Antibody Fv designs against large ribosomal subunit protein uL22

Target, bacterial uL22: MKAIANNIRISDKKLNVIAKIVRGMEAKKALDILRFMPNKGGFLMHKVLASAVANAIHNDMQELAGLTIGSVSVTKGIVYKRGNPISRGRSHPILKRTSNVTLELRVK

Starting Fv, numbered sequentially along each chain: VH: QVQLVQSGAEVRKPGASVKVSCKASGDTLKKSNISWVRQAPGQGLEWMGSIRAQKGATAYAQKFQGRVTITADESTSTAYMELSSLRSEDTAIYYCARLDISIDTFDSWGKGTLVTVSS VL: DIQMTQSPSTLSASIGDRVTITCRASEGIYYFLAWYQQKPGKAPKLLIYKASNLHSGAPSRFSGSGSGTDFTLTISSLQPDDFATYYCQQNLSLSPTFGGGTKLEIK

A model of the two together, with the target as the first chain:
């Protein structure tokens, strides 16, 4: 009962803050809390959690009310390097960080 | 690319049973949820039940609990739905559908099997 | 069971119109909603999954929006091929349920 999202456009540091908040929480409560978070990390984690919930319900025939978040693993993903034009023929490097997240549910 | 091939139309009398098959071609039922949805003439769609083919786990709509049995044979990639104690209101087209885990919804549907219950 | 209420049950519109169909869940279902198109004598065809994602093979004039309890399917410019019945479906619970359908007729 898990979902994986690779190379999502958010830093691992920002996403780990969200992961710490929801780790061990009842899945329904976490869905509600993440739905109302006013930030990108909350939105992205909500989508990953929703996918894990769908897997648990439809692949393992579980009810939402009986699910808790067992683990949330956030690791560094690919870093995209991009030039930012600042003068004729020159650019500054821009790093666009990504993260990999694995969220696993368990039956309480 | 998964195609769901259903068995042919059936005619039954009230009180009988019917068993409809749904074969997945082009891919296996492995890690698949197969659901059965019916549609009476002129009516909407009604979910009947589901099976996770590899594990044999099932869920049934309350309305059909005790009358419907859903099974799967992973070796032949075939799911079955059996409905017992048939009534005239069970006359409907019976669809099988597969849940695609990547989008968490039913992306492939069989063409349907007409079951007619008449005396 | 989570009940899904569609409106309207029948909708008449002209080619080129922007068409909106609504679906309401009896309780919060987050984004666990799909939209299907069904033509007479055919199986349902998936249009939208997870409330707002366009399924491959669906025309780009279709879009979905909403979360929680209130959801909308929109056709930006109605085409002759869009004459069909549309169903919403929740899949949050073990017992997925469908809306009653919206029959779209050409005026």
């Amino acid at each position: 009962m898990k979902a994986i999202a690779n190379n999502i456009r958010i830093s691992d540091k920002k996403l780990n803050v969200i992961a710490k908040i929801v780790r061990g929480m009842e899945a329904k409560k976490a869905l509600d809390i993440l739905r109302f978070m006013p930030n990108k990390g909350g939105f992205l984690m909500h989508k990953v959690l929703a996918s894990a919930v769908a897997n648990a319900i439809h692949n393992d025939m579980q009810e939402l009310a009986g699910l808790t978040i067992g683990s949330v693993s956030v690791t560094k993903g690919i870093v995209y390097k991009r030039g930012n034009p600042i003068s004729r023929g020159r650019s500054h490097p821009i790093l666009k960080r990504t993260s990999n997240v694995t969220l696993e549910l368990r039956v309480k | 690319q998964v195609q769901l091939v259903q068995s042919g139309a059936e005619v039954r009398k009230p009180g009988a049973s019917v068993k409809v098959s749904c074969k997945a071609s082009g891919d296996t039922l492995k890690k698949s949820n197969i659901s059965w949805v019916r549609q009476a003439p002129g009516q909407g769609l009604e979910w009947m039940g589901s099976i996770r083919a590899q594990k044999g786990a099932t869920a049934y709509a309350q309305k059909f609990q005790g009358r419907v049995t859903i099974t799967a044979d992973e070796s032949t990639s075939t799911a079955y739905m059996e409905l017992s104690s048939l009534r005239s209101e069970d006359t409907a087209i019976y669809y099988c559908a597969r849940l695609d885990i990547s989008i968490d919804t039913f992306d492939s549907w069989g063409k349907g099997t007409l079951v007619t219950v008449s005396s | 069971d989570i009940q899904m209420t569609q409106s309207p049950s029948t909708l008449s519109a002209s080619i080129g119109d922007r068409v909106t169909i609504t679906c309401r869940a009896s309780e919060g279902i987050y984004y666990f909603l799909a939209w299907y198109q069904q033509k007479p004598g055919k199986a349902p065809k998936l249009l939208i999954y997870k409330a707002s994602n366009l399924h491959s093979g669906a025309p780009s004039r279709f879009s979905g929006s909403g979360s929680g309890t209130d959801f909308t399917l929109t056709i930006s410019s109605l085409q002759p091929d869009d004459f069909a019945t549309y169903y919403c479906q929740q899949n949050l619970s073990l017992s997925p349920t469908f809306g009653g359908g919206t029959k779209l007729e050409i005026k």

Every structure and binding effect described here is a computational prediction, not a measurement.

Round 1. Changing heavy-chain lysine 55 to tyrosine sharply lowers predicted affinity. Lys55, in CDR-H2, forms a salt bridge with target Asp60, and the variant cannot be placed reliably on the target. Tyrosine has no positive charge, so losing that pairing is the likely cost. Lysine stays.

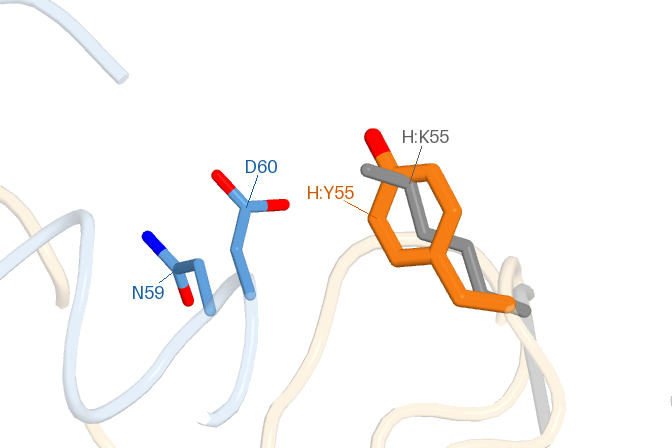
Heavy-chain lysine 55 to tyrosine, overlaid on the earlier pose near target Asn59 and Asp60, with the old side chain gray, the new orange and the target blue. Only one of the repeated predictions is pictured each time, with dashes for its possible hydrogen bonds; some don't hold up in repeat predictions, and the text doesn't count them.

Round 2. Heavy-chain alanine 57 to isoleucine and light-chain leucine 94 to alanine, modeled together, appear to impair binding severely. Ala57 touches target Met61, while Leu94 in CDR-L3 lies against target Ile57, Met61, Gln62 and Glu63. No dependable pose emerges. Alanine probably leaves that patch uncovered, but either substitution could be responsible, and both are dropped.

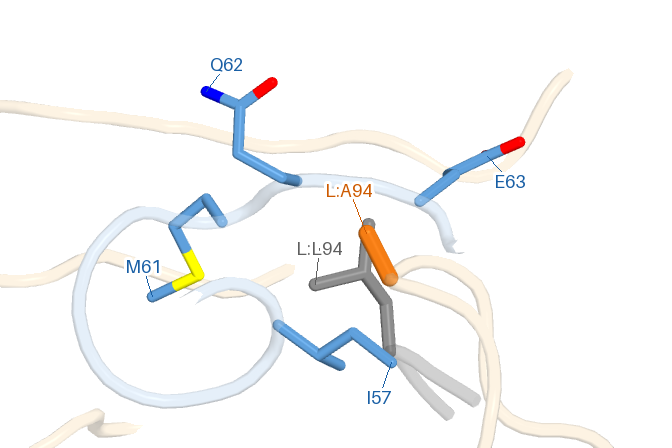
Light-chain leucine 94 to alanine, with target Ile57, Met61, Gln62 and Glu63.

Round 3. The model estimates that heavy-chain leucine 99 to valine with heavy-chain aspartate 104 to asparagine leaves binding about the same. In CDR-H3, the shorter Val99 nearly loses contact with target His58, while Asn104 keeps target Ala54 and adds His58. These shifts may offset each other. The starting design stands.

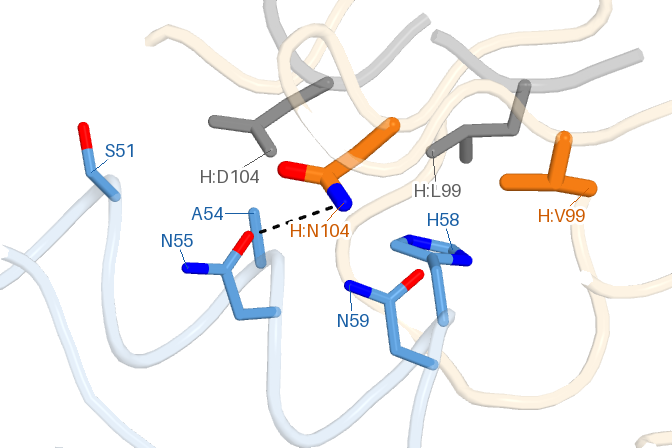
Heavy-chain leucine 99 to valine and aspartate 104 to asparagine, near target Ala54 and His58.

Round 4. Bottom line on light-chain asparagine 91 to serine with light-chain leucine 94 to threonine: poorer predicted binding. The backbone of Asn91 hydrogen-bonds to target His58, and Leu94 covers target Ile57 and Met61. The variant's placement is uncertain. Small, polar threonine may suit that hydrophobic patch poorly, though serine could also contribute. Neither is kept.

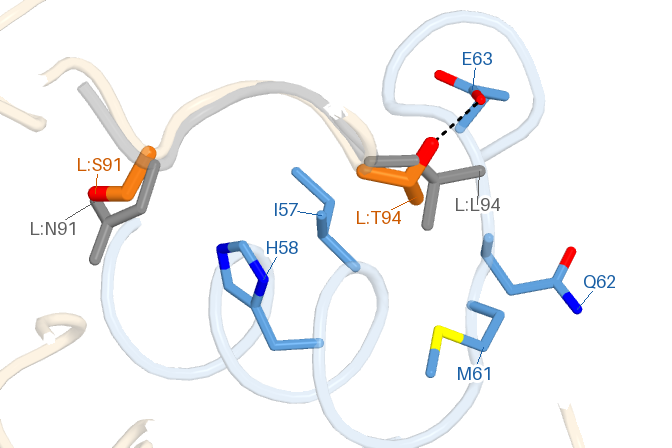
Light-chain asparagine 91 to serine and leucine 94 to threonine, near target Ile57, His58 and Met61.

Round 5. Here is what light-chain asparagine 91 to aspartate does: it greatly lowers predicted affinity. No convincing complex results. The original bond to target His58 uses the backbone, which aspartate shares, so that contact does not explain the loss. A charge may be unwelcome in this sheltered setting. Asparagine remains.

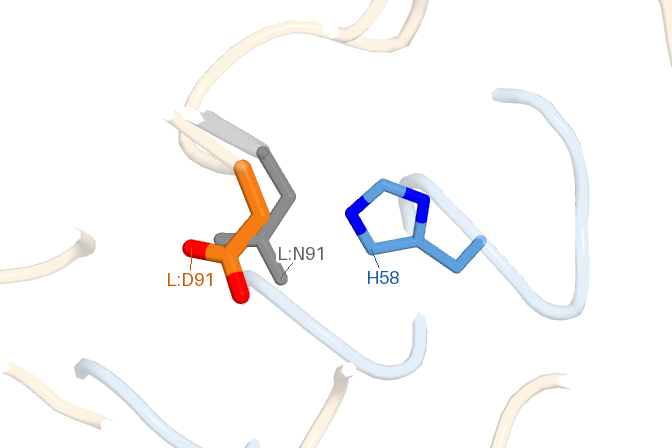
Light-chain asparagine 91 to aspartate, overlaid on the earlier pose beside target His58.

Round 6. Modeled next are light-chain tyrosine 31 to histidine and light-chain phenylalanine 32 to tyrosine, which appear to weaken binding greatly. In CDR-L1, Tyr31 meets target His46, and Phe32 rests on target Ala50, Val53 and Ala54. The variant has no trustworthy pose. An added hydroxyl may fit this nonpolar helix face badly, but histidine's effect is not separated. Both are discarded.

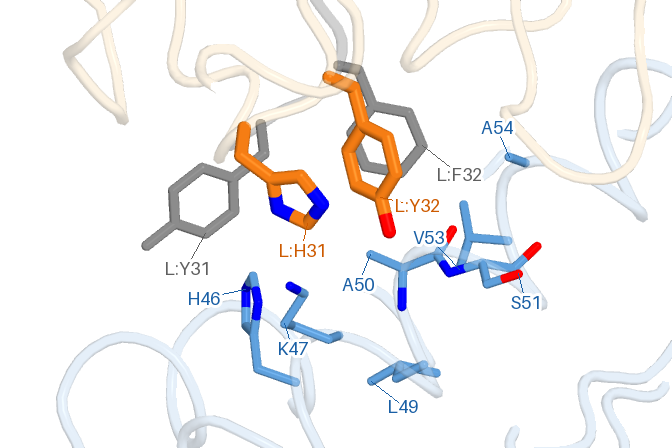
Light-chain tyrosine 31 to histidine and phenylalanine 32 to tyrosine, overlaid on the earlier pose near target His46, Ala50, Val53 and Ala54.

Round 7. The model estimates that heavy-chain asparagine 33 to proline with heavy-chain threonine 105 to alanine boosts binding. Asn33 in CDR-H1 hydrogen-bonds to the backbone of target His58, whereas proline packs against that residue. Position 105 has no lasting target contact either way. Proline may offer a snug, rigid surface, though alanine could help indirectly. The pair becomes the best design so far.

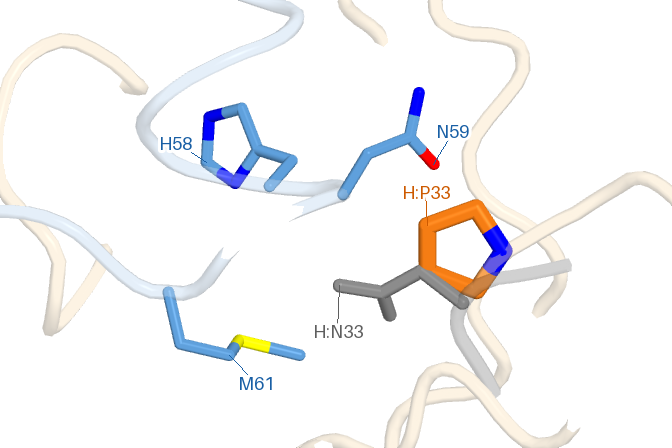
Heavy-chain asparagine 33 to proline, with target His58, Asn59 and Met61.

Round 8. Bottom line on heavy-chain isoleucine 101 to valine: improved predicted binding. Ile101 in CDR-H3 contacts target Ala54, His58 and Asn59, while valine sits against Ala54 and Asn55. One carbon smaller and still hydrophobic, it may settle more comfortably on the helix. Valine is carried forward.

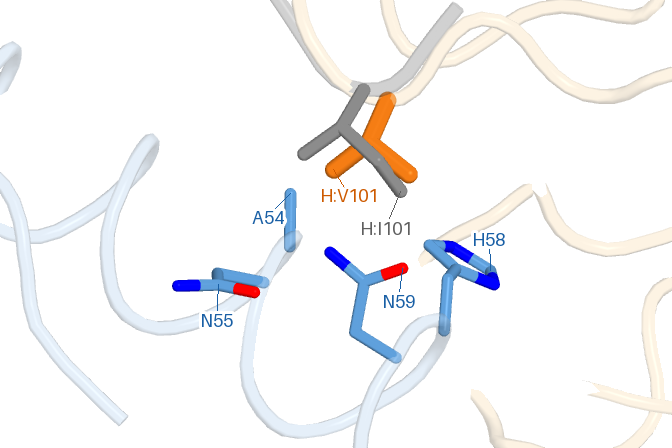
Heavy-chain isoleucine 101 to valine, with target Ala54, Asn55, His58 and Asn59.

Round 9. Together, heavy-chain isoleucine 51 to glutamate and light-chain tyrosine 30 to phenylalanine sharply lower predicted affinity. Ile51 only grazes target Met61. Tyr30 lies against target Leu31, Asp32 and Arg35 and hydrogen-bonds to Asp32. The new pose is unresolved. Phenylalanine lacks the hydroxyl, while glutamate may disturb a normally inward-facing position, so either could be at fault. Neither is retained.

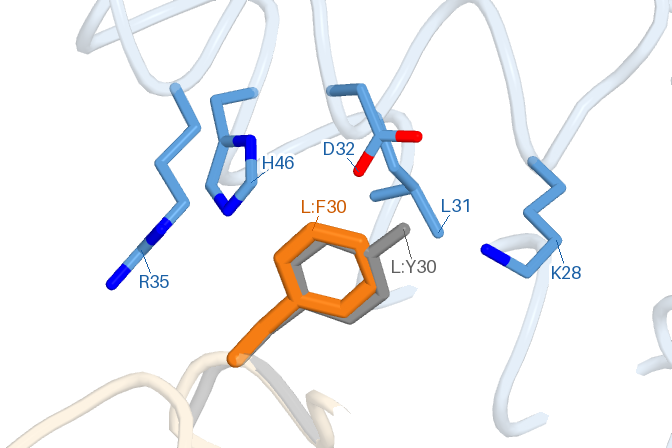
Light-chain tyrosine 30 to phenylalanine, overlaid on the earlier pose near target Leu31, Asp32 and Arg35.

Round 10. Heavy-chain arginine 52 to tyrosine and light-chain tyrosine 30 to serine, modeled as a pair, appear to impair binding heavily. Arg52 in CDR-H2 touches and hydrogen-bonds to target Asn59. The variant finds no reliable placement. Tyrosine may not reproduce arginine's flexible reach, and serine lacks the ring that covers target Leu31 and Arg35. Both are dropped, their shares unknown.

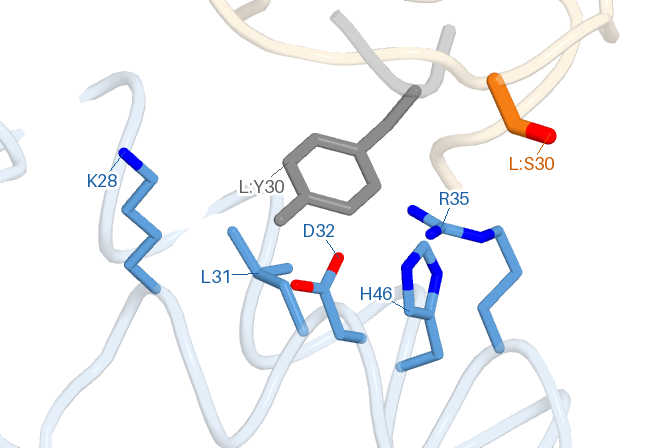
Light-chain tyrosine 30 to serine, with target Leu31, Asp32 and Arg35.

Round 11. The model estimates that heavy-chain alanine 57 to leucine strengthens binding. Alanine reaches only target Met61, while leucine also contacts Asp60, plausibly burying more surface. Size alone therefore seems unlikely to explain round 2, where isoleucine's branching or the accompanying substitution may have mattered. Leucine joins the best design so far.

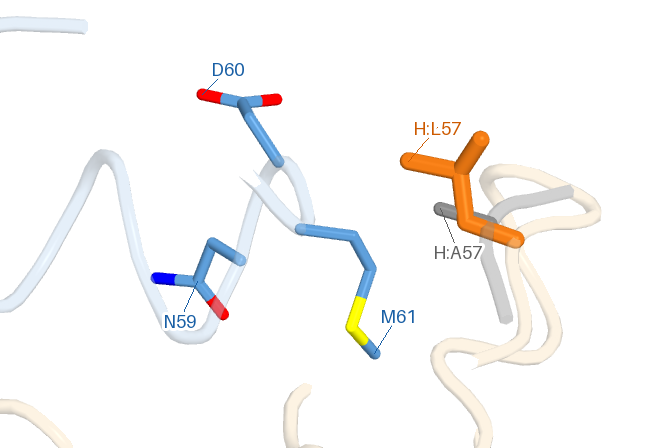
Heavy-chain alanine 57 to leucine, with target Asn59, Asp60 and Met61.

Round 12. Bottom line on light-chain leucine 92 to phenylalanine with light-chain serine 93 to leucine: weaker predicted binding. Phe92 keeps target Leu64 and adds Leu31, and Leu93 packs against Leu64 where serine only brushed nearby residues. However, heavy-chain Pro33 loses target His58 and heavy-chain Val101 loses target Ala54. Extra bulk in CDR-L3 may shift the heavy chain's fit. The pair is set aside.

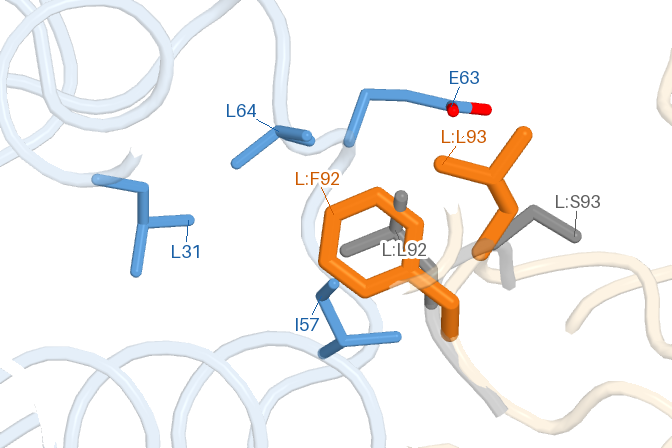
Light-chain leucine 92 to phenylalanine and serine 93 to leucine, near target Leu31 and Leu64.

Round 13. Here is what heavy-chain arginine 52 to lysine does: it leaves predicted affinity essentially unchanged. Lysine preserves both the packing and the hydrogen bond with target Asn59, suggesting that either long, positively charged donor serves. Arginine stays.

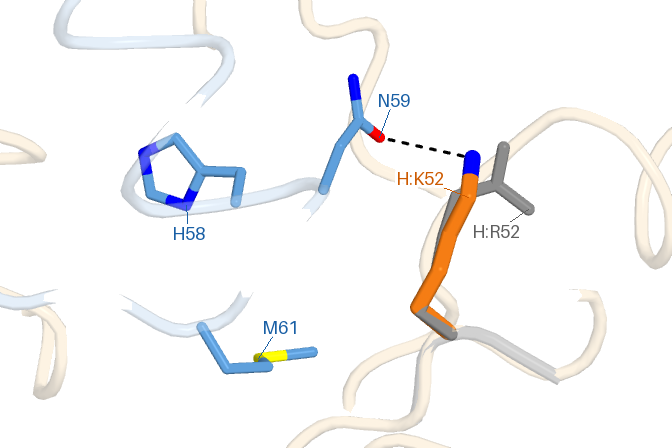
Heavy-chain arginine 52 to lysine, with target His58, Asn59 and Met61.

Round 14. Modeled here are heavy-chain arginine 52 to isoleucine and heavy-chain leucine 99 to isoleucine, which appear to reduce binding drastically. Ile52 touches target Asn59 and Met61 but cannot supply the hydrogen bond. Ile99 scarcely reaches target His58, and heavy-chain Pro33 and Asp104 also lose their contacts with it. Since lysine at 52 and valine at 99 were tolerated, the missing donor is a plausible but unisolated cause. Neither is kept.

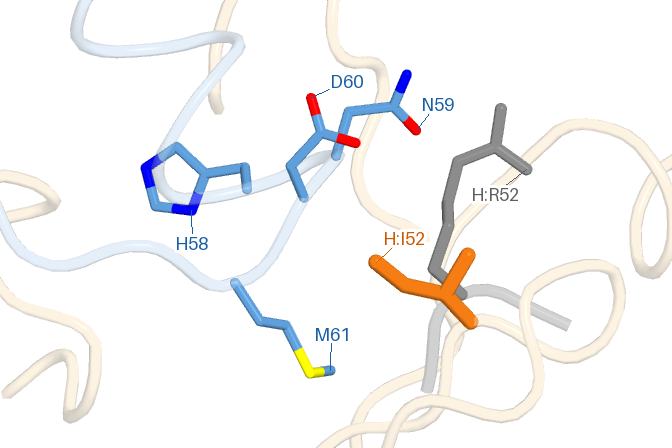
Heavy-chain arginine 52 to isoleucine, near target Asn59 and Met61.

Round 15. The model estimates that heavy-chain aspartate 104 to leucine with light-chain proline 96 to isoleucine improves binding. Asp104, which by now hydrogen-bonds to target His58, gives way to a leucine against target Ala54. Ile96 in CDR-L3 reaches His58, where proline made no consistent target contact, and heavy-chain Val101 also gains His58. Added nonpolar packing seems to outweigh the lost bond, though neither substitution is tested alone. Both are kept.

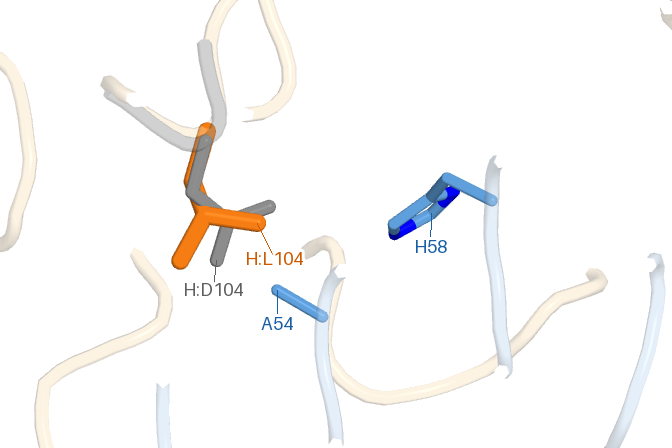
Heavy-chain aspartate 104 to leucine, with target Ala54 and His58.

The round 15 design is the best overall, with a confidently modeled interface and far better predicted binding than the start. It carries heavy-chain Pro33, Leu57, Val101, Leu104 and Ala105, and light-chain Ile96.

Final sequence: VH: QVQLVQSGAEVRKPGASVKVSCKASGDTLKKSPISWVRQAPGQGLEWMGSIRAQKGLTAYAQKFQGRVTITADESTSTAYMELSSLRSEDTAIYYCARLDVSILAFDSWGKGTLVTVSS VL: DIQMTQSPSTLSASIGDRVTITCRASEGIYYFLAWYQQKPGKAPKLLIYKASNLHSGAPSRFSGSGSGTDFTLTISSLQPDDFATYYCQQNLSLSITFGGGTKLEIK

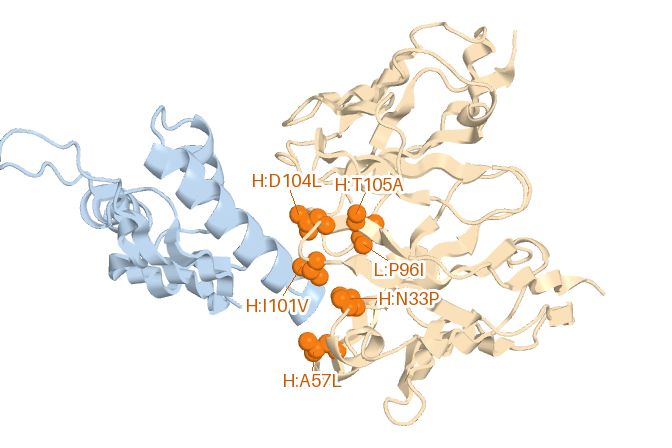
The final complex, with the target pale blue, the binder pale orange and side chains that differ from the start as orange spheres.

The predictions favor nonpolar packing around target Ala54 and His58, supplied by heavy-chain Pro33, Leu99, Val101 and Leu104 and light-chain Phe32 and Ile96. Fit seems to matter more than size, since valine beats isoleucine at heavy-chain 101. At target Met61 and its loop, they favor leucine at heavy-chain 57 and light-chain 94.

The favored polar contacts are heavy-chain Lys55 with target Asp60, arginine or lysine at heavy-chain 52 with target Asn59, light-chain Tyr30 with target Asp32, and the backbone of light-chain Asn91 with target His58.

The clearest things to avoid are tyrosine at heavy-chain 55 and aspartate at light-chain 91. On evidence from paired substitutions only, the predictions also discourage shrinking light-chain Leu94, altering the aromatics at light-chain 30 to 32, enlarging light-chain 92 and 93 together, making heavy-chain 51 acidic, and removing the long, charged donor at heavy-chain 52.